Researcher: The starting design is an antibody Fv against a bacterial PqqD family protein. How does it sit?

Target sequence: MVGLIKKEFERRKGLSPDILRRARPVRNPVVESEAIENGVVLRAPLDSQPRPWLAKLARKMKLPETRTFELEAVGATVWELCDGKRTFGGIADELRKRYKMNRLEAEASLTAFLQTLTQRRLITMLLPKEEKKR

Starting design: VH: EVKLEESGGGLVQPGGSMKLSCAASGFSSSDITMDWVRQSPEKGLEWVAEIVILWDFTATNYAESVKGRFTISRDDSRSVVYLQMNNLKPEDTGIYYCTGRNFVYWGQGTTLTVSS VL: DIVLTQSPASLAVSLGQRATISCRASESLLFEGKNFLNWFQQKAGQPPKFLIYAASKLHSGVPARFSGSGSGTDFSLIIHPVEEDDTAVYFCQQTYSNPITFGGGTKLEIK

Predicted starting complex, target first:
């Protein structure tokens, strides 16, 4: 597991904690996954569409055509829970249940991990729409 | 947040040299393509140079008008791209932009003026 | 070198109406089913802003009133409905082959 610096109070482009808690992470559909003994291997496309000359050259040289990421068992669980239906809060509650974490620990760890997945463009955070109720 | 910042522009006499820098922050990708594009009223937007980094592969390419005079390079230890410009000519005058990830991200530009 | 010819050079459109900007390439930009043509918006004193890639795909955060169409050598940028904030110069760009080239630009004004 990648141990990340967790900066829960680090300002994240103006998002409030209430908005983040109701956000729904969703796996990007172009990311392929393969189960392994204690986790999952993710394969994502390169960041941008290669220009034709580079695409041709990369194939000739047999350069990797995808970015590869390996997640440990807990990360693989989070990955599966990023279904676009569960909120951040719901995922945090599931982690507390499965791994006997308190709320602060679960939310801090999940925040850092989802930020990493988002930065790597492996997931998208679906923000809640205009909230009409209190 | 992805941010590109150019620096190093200014006034220089014909035949002189100048080195531009492009500092990239917020990039986390190992597959980086960076380009220099310049803009002038006379010629509009004009591609100048590219540096491609894909895994261990690295390549550079140049516009014909600058080939042999300009060199694009990267500092291996940081996300900084350079454009070394030698034997400068008045037609090199313009705003120089650093652009990344296949022209998705652009800096604010740095102005080069080549004049007597 | 691939020449990109934009038309018109300038265009005045009433608020809320449709603006159509043409870009014609001297060679086909199609490679493996994809068109290597981008569209940019540039406002005075600012760098170009990436709008559309692969002729018709909207970059994240670009309003849905922007759209692109065309394939091969003939491409269009469509803005509908036009808003005051759309006053700018618009450029097409090909990334099919080196040297990478841009169109001459189309100035859009809201009358």
């Amino acid at each position: 597991m990648v141990g990340l610096i967790k900066k829960e109070f680090e300002r994240r482009k103006g998002l409030s904690p209430d908005i983040l808690r109701r956000a729904r992470p969703v796996r990007n559909p172009v990311v392929e996954s393969e189960a392994i003994e204690n986790g999952v291997v993710l394969r994502a496309p390169l960041d941008s569409q290669p220009r034709p000359w580079l695409a041709k050259l990369a194939r000739k040289m047999k350069l990797p055509e995808t970015r590869t990421f390996e997640l440990e068992a807990v990360g693989a669980t989070v990955w599966e829970l990023c279904d676009g239906k569960r909120t951040f809060g719901g995922i945090a509650d599931e982690l507390r249940k499965r791994y006997k974490m308190n709320r602060l620990e679960a939310e801090a760890s999940l925040t850092a991990f989802l930020q990493t997945l988002t930065q790597r463009r492996l997931i998208t955070m679906l923000l809640p729409k205009e909230e009409k109720k209190r | 947040e992805v941010k590109l910042e150019e620096s190093g522009g200014g006034l220089v006499q014909p035949g002189g040299s100048m080195k531009l820098s492009c500092a990239a922050s917020g990039f986390s990708s190992s597959d980086i393509t960076m380009d220099w594009v310049r803009q002038s009223p006379e010629k509009g937007l004009e591609w100048v140079a590219e540096i491609v980094i894909l895994w261990d592969f690295t390549a550079t390419n140049y516009a014909e008008s600058v080939k042999g005079r300009f060199t694009i390079s990267r500092d291996d230890s940081r996300s900084v791209v350079y454009l070394q410009m030698n034997n400068l000519k008045p037609e090199d005058t313009g705003i120089y932009y650093c652009t990344g990830r296949n022209f998705v991200y652009w800096g604010q530009g740095t102005t080069l003026t080549v004049s007597s | 070198d691939i020449v990109l010819t934009q038309s018109p050079a300038s265009l005045a459109v009433s608020l809320g109406q449709r603006a159509t900007i043409s870009c014609r390439a001297s060679e086909s930009l199609l490679f493996e089913g994809k068109n290597f043509l981008n569209w940019f918006q540039q406002k005075a004193g600012q760098p170009p802003k990436f709008l559309i890639y692969a002729a018709s795909k909207l970059h994240s955060g670009v309003p849905a009133r922007f759209s692109g169409s065309g394939s091969g050598t003939d491409f269009s940028l469509i803005i509908h409905p036009v808003e005051e904030d759309d006053t700018a110069v618009y450029f097409c760009q090909q990334t099919y082959s080196n040297p990478i080239t841009f169109g001459g630009g189309t100035k859009l004004e809201i009358k």

Modeller: All structures and binding outcomes here come from computation, not measurement. Numbering runs sequentially along each chain. Target Arg51 forms salt bridges with heavy Asp35 and Glu50. Heavy CDR-H2 lays Val52, Leu54, Trp55 and Phe57 against a hydrophobic patch that includes target Leu46, Trp53, Leu54, Leu57 and Leu63. In CDR-L1, light Phe31 and Phe36 flank target Pro52, and light Glu32 pairs with target Arg59. In CDR-H3, heavy Arg101 lies near the like-charged target Arg121.

Researcher: What's the verdict on heavy Asp31→Ser with light Phe31→Pro?

Modeller: Unfavorable: predicted binding is far weaker, so the start remains the baseline. No reliable pose emerges. Heavy Asp31 has no stable contact to lose, whereas light Phe31 rests on target Pro52 and Lys56. Proline may give up that packing and constrain the loop.

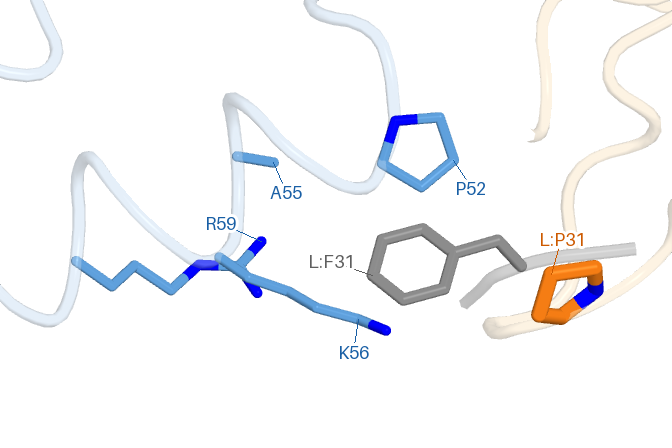
Light Phe31→Pro is overlaid on the earlier pose near target Pro52 and Lys56, with the old side chain gray, the new one orange and the target blue. In every panel, a dashed line is a polar contact in that particular model; the text counts only contacts that most of the models share.

Researcher: Do light Phe31→Tyr, Tyr96→Phe and Asn98→Glu strengthen or weaken the complex?

Modeller: They are predicted to weaken it, and are dropped. Light Tyr96 and Asn98, in CDR-L3, only graze target Pro52 and Trp53, and tyrosine keeps the ring at light 31. With the new pose uncertain, the contacts don't explain the loss.

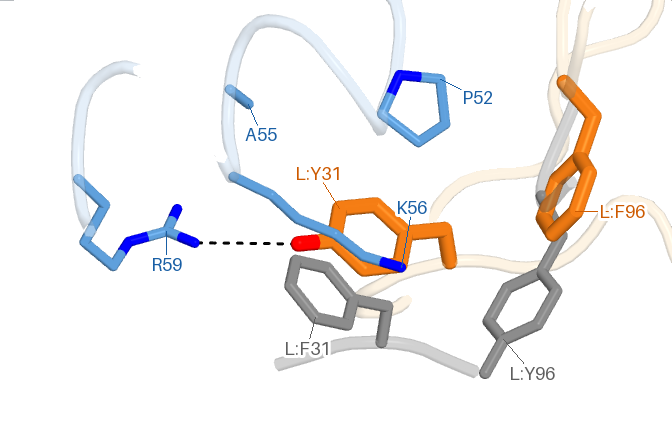
Light Phe31→Tyr and Tyr96→Phe are shown with target Pro52, Ala55, Lys56 and Arg59.

Researcher: With heavy Leu54→Pro and light Phe36→Arg, is binding tighter than the baseline's?

Modeller: No, it is modelled as weaker, so neither stays. Light Arg36 still meets target Pro52 and hydrogen-bonds to the target Pro50 backbone, but leaves target Gln49. Heavy Pro54 loses the leucine's contact with target Leu63. The lost packing may outweigh the gains, which include a salt bridge from heavy Asp31 to target Arg121.

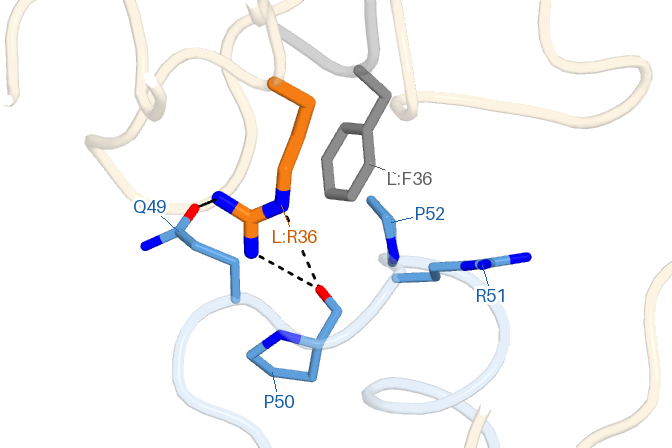
Light Phe36→Arg is shown beside target Gln49, Pro50, Arg51 and Pro52.

Researcher: Are heavy Asp31→Asn, heavy Phe57→Leu and light Phe36→Tyr harmful or helpful?

Modeller: Harmful, by prediction, and the baseline stands. The binder can't be placed with confidence. Heavy Phe57 spans target Leu57, Met61 and Leu63, which leucine might cover less well, but any of the three substitutions could be responsible.

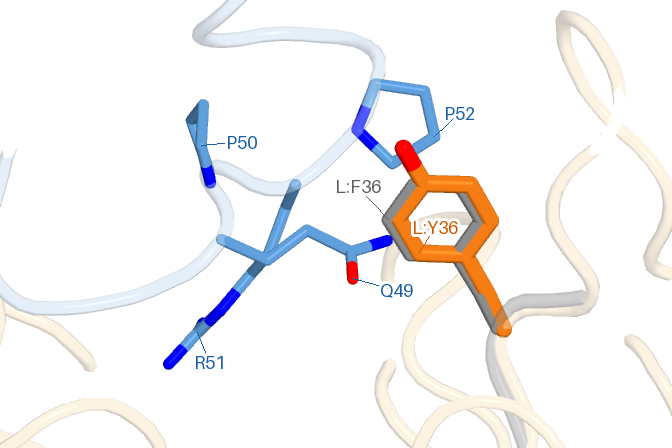
Light Phe36→Tyr is overlaid on the earlier pose beside target Gln49 through Pro52.

Researcher: What's the verdict on heavy Asp35→Pro with Glu50→Asp?

Modeller: Indifferent: no real change is predicted, and they aren't adopted. Heavy Pro35 gives up its salt bridge to target Arg51, while heavy Asp50 keeps the other but loses contact with target Trp53. The pose shifts, and light Phe36 now lies against that arginine. One acidic partner may be enough here.

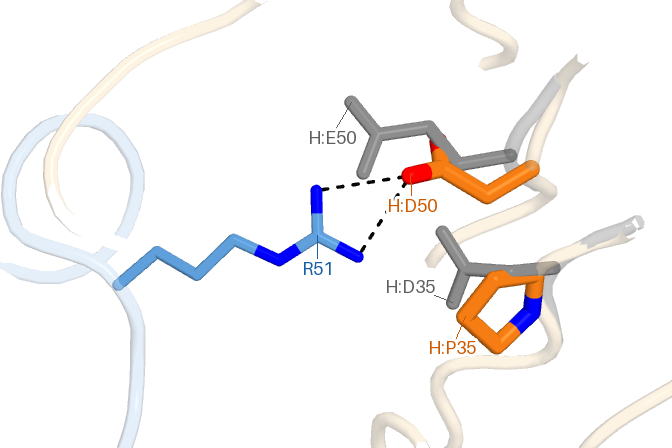
Heavy Glu50→Asp and Asp35→Pro are shown at target Arg51, with the old binder overlaid on the new pose.

Researcher: Do heavy Asp31→Thr, heavy Phe57→Ile and light Tyr96→Leu strengthen or weaken the complex?

Modeller: They weaken it greatly in the prediction, and are discarded. There is no trustworthy pose. Of the original residues, only heavy Phe57 makes substantial contact, so losing its ring from the hydrophobic patch is a plausible but unproven cause.

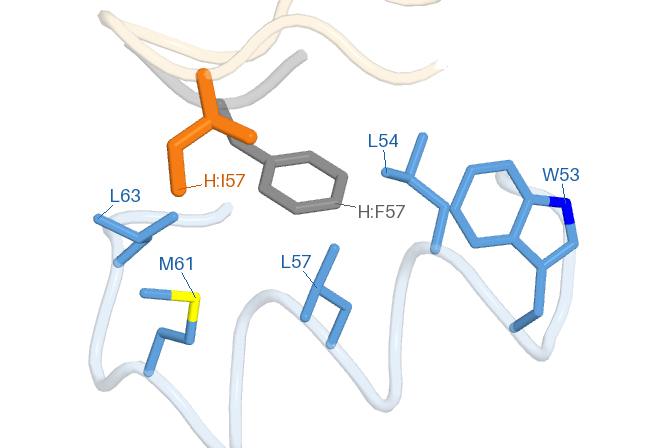
Heavy Phe57→Ile is shown near target Leu57, Met61 and Leu63.

Researcher: Does the design with heavy Leu54→Tyr and Phe57→Tyr bind more tightly?

Modeller: Yes, it is expected to, and it becomes the baseline. Where the leucine reaches only target Leu63, heavy Tyr54 also covers target Leu46, Leu54 and Ala58, and hydrogen-bonds to the target Pro64 backbone. Heavy Tyr57 keeps target Leu57 and Met61 but leaves Leu63. Tyrosine's broad ring and polar tip seem suited to a greasy patch edged by exposed backbone, though the pair shares the credit.

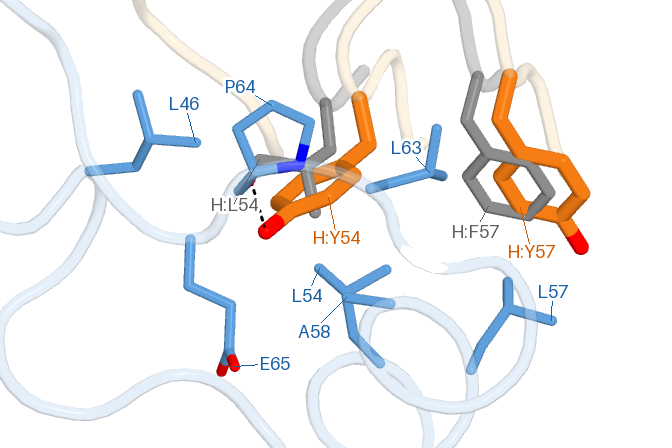
Heavy Leu54→Tyr and Phe57→Tyr are shown with target Leu46, Leu54, Leu57, Ala58, Leu63 and Pro64.

Researcher: Are heavy Trp55→Met, heavy Asn102→Phe and light Thr95→Glu harmful or helpful?

Modeller: Very harmful, as computed, so none is kept. No dependable pose remains. In the baseline, heavy Trp55 packs against target Leu46 and Pro64 and bonds to the latter's backbone, while heavy Asn102 hydrogen-bonds to target Asp47, Gln49 and Arg51. Neither replacement side chain can donate such bonds. Light Thr95 only brushes the target.

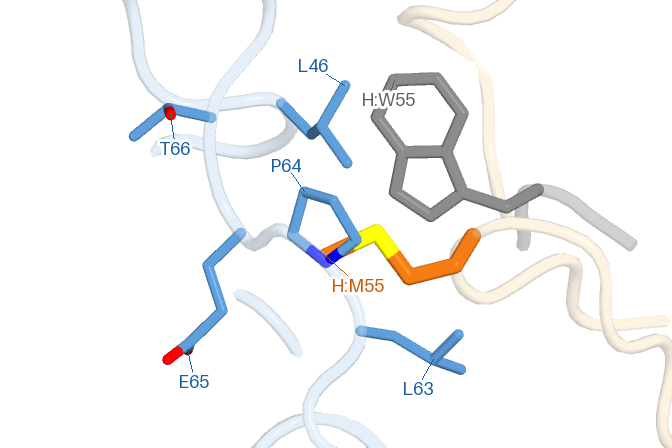
Heavy Trp55→Met is overlaid on the earlier pose near target Leu46, Leu63 and Pro64.

Researcher: What's the verdict on heavy Arg101→Asp, heavy Asn102→Gly and light Phe36→Trp?

Modeller: Favorable: predicted binding is much stronger, making this the baseline. Heavy Asp101 turns a like-charge encounter with target Arg121 into a salt bridge and hydrogen-bonds to target Ser48 and the Gln49 backbone, despite nearing target Asp47. Heavy Gly102 gives up the asparagine's bonds, and light Trp36 stays on target Pro52. The pose shifts, bringing heavy Phe27 onto target Arg121 and heavy Ser28 to the target Gln119 backbone. Charge reversal is the likeliest driver, perhaps with glycine making room, but it isn't tested alone.

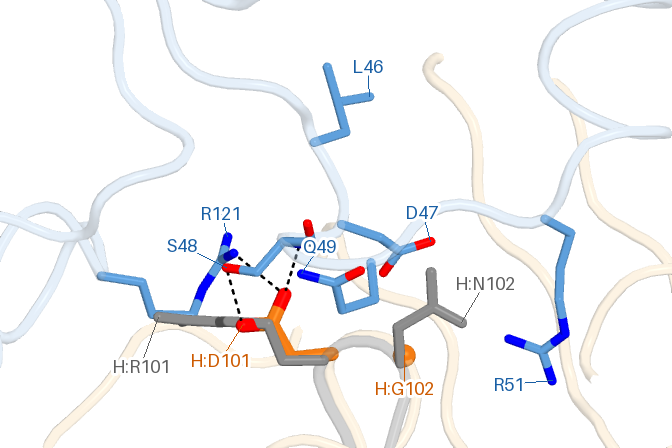
Heavy Arg101→Asp and Asn102→Gly are shown near target Asp47, Ser48, Gln49 and Arg121, with the old binder overlaid on the new pose.

Researcher: Do heavy Asp31→Gln, Ile32→Leu and Trp55→Met strengthen or weaken the complex?

Modeller: They weaken the modelled complex, and the baseline holds. Heavy Asp31 now bridges target Arg67 and Arg121, and neutral glutamine loses both. Heavy Leu32 leaves target Arg121, and heavy Met55 keeps none of the tryptophan's hold on target Leu46, Leu63, Pro64 and Arg67. Each loss could contribute.

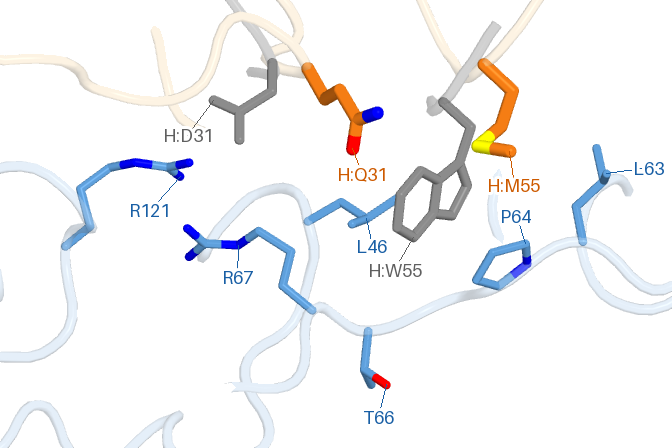
Heavy Trp55→Met and Asp31→Gln are shown with target Leu46, Leu63, Pro64, Arg67 and Arg121.

Researcher: With light Lys34→Arg, His59→Ala and Ser60→Asn, is binding tighter?

Modeller: Yes, it is predicted to be, and all three join the baseline. Light Arg34 hydrogen-bonds to target Gln49, which the lysine only skims. In CDR-L2, light Asn60 turns glancing contact into packing on target Val26 and a bond to the target Arg27 backbone. Light 59 has no stable contact either way. Polar groups with better reach appear to secure the interface's edge.

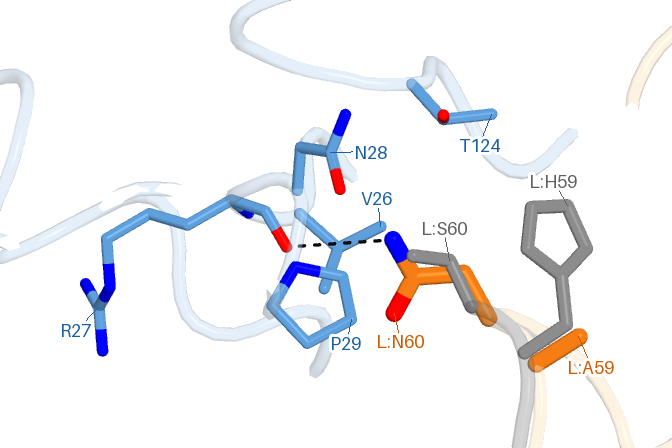
Light Ser60→Asn and His59→Ala are shown near target Val26, Arg27, Asn28 and Thr124.

Researcher: Are heavy Asp31→Tyr, Tyr54→Ile and Tyr57→His harmful or helpful?

Modeller: The prediction is severely harmful, so they are dropped. Heavy Tyr31 forfeits both salt bridges. Heavy Ile54 still touches the patch but loses target Leu46, Leu54 and the Pro64 backbone bond. Heavy His57 moves from target Leu54 and Leu57 to Met61 and Leu63. Charge pairing and aromatic coverage probably both suffer.

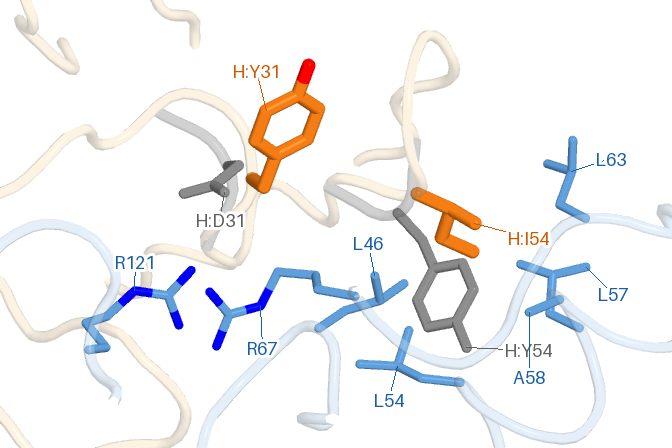
Heavy Tyr54→Ile and Asp31→Tyr are shown with target Leu46, Leu54, Leu63, Arg67 and Arg121.

Researcher: What's the verdict on heavy Glu50→Asn, heavy Tyr54→Asp and light Tyr96→Phe?

Modeller: Unfavorable: far weaker binding is expected, and the baseline stays. Heavy Asn50 loses the salt bridge to target Arg51. Heavy Asp54 makes no lasting contact, as one might expect of a short, charged side chain facing leucines. Light 96 remains marginal.

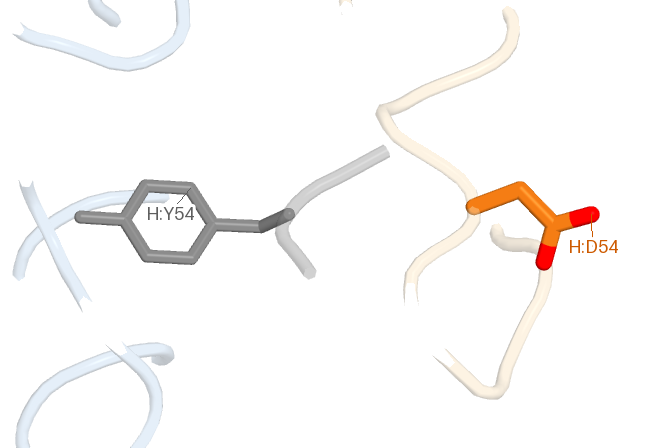
Heavy Tyr54→Asp is shown with the old binder overlaid on the new pose and no target residue near enough to draw.

Researcher: Do heavy Thr33→Val and light Phe31→Ile strengthen or weaken the complex?

Modeller: They are predicted to weaken it, and neither is kept. Heavy Val33 retains a backbone bond to target Asp47 and gains contact with target Trp53, but lacks threonine's hydroxyl and loses that hydrogen bond to the aspartate. Light Ile31 hardly reaches target Pro52. Either loss could matter.

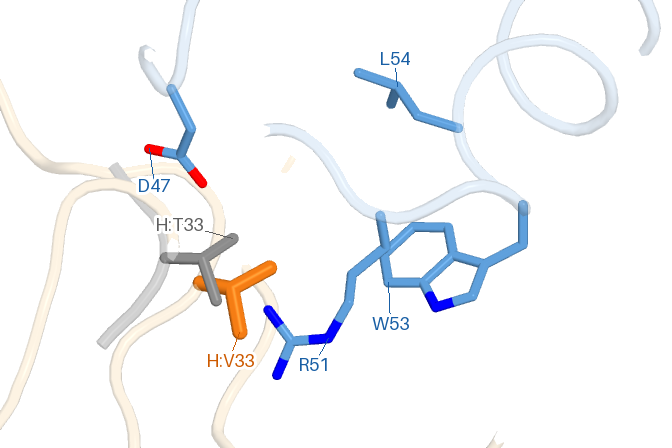
Heavy Thr33→Val is shown with target Asp47, Arg51, Trp53 and Leu54.

Researcher: Which design comes out best overall?

Modeller: The one carrying heavy Tyr54, Tyr57, Asp101 and Gly102 with light Arg34, Trp36, Ala59 and Asn60. It is predicted to bind far better than the start, with a confidently modelled interface.

Final design: VH: EVKLEESGGGLVQPGGSMKLSCAASGFSSSDITMDWVRQSPEKGLEWVAEIVIYWDYTATNYAESVKGRFTISRDDSRSVVYLQMNNLKPEDTGIYYCTGDGFVYWGQGTTLTVSS VL: DIVLTQSPASLAVSLGQRATISCRASESLLFEGRNWLNWFQQKAGQPPKFLIYAASKLANGVPARFSGSGSGTDFSLIIHPVEEDDTAVYFCQQTYSNPITFGGGTKLEIK

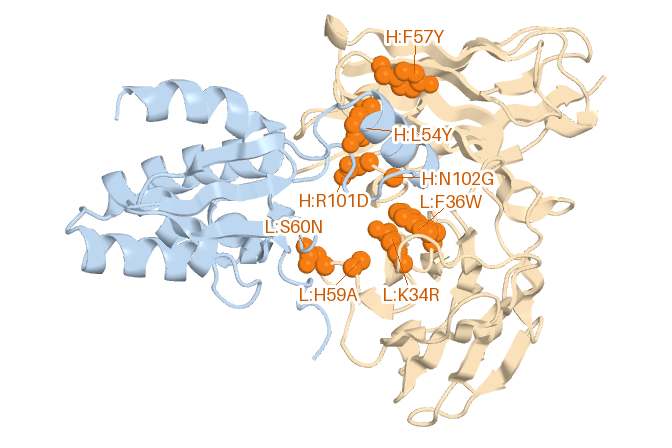
The final complex is shown with the target pale blue, the binder pale orange and the changed side chains as orange spheres.

Researcher: What does this target want from a binder?

Modeller: The predictions favor acids facing its arginines: heavy 101 and 31 for target Arg121 and Arg67, and heavy 50, supported by 35, for target Arg51. They favor large aromatics at heavy 54, 55 and 57 over the leucine-rich patch, with bonds to the target Pro64 backbone, and phenylalanine at light 31 and tryptophan at light 36 around target Pro52. Hydrogen-bonding side chains suit heavy 33, light 34 and light 60.

They argue against positive charge beside target Arg121, neutralizing heavy 31 or 50, and smaller or charged residues in place of those aromatics. Because the substitutions come in groups, each single-position preference remains an inference.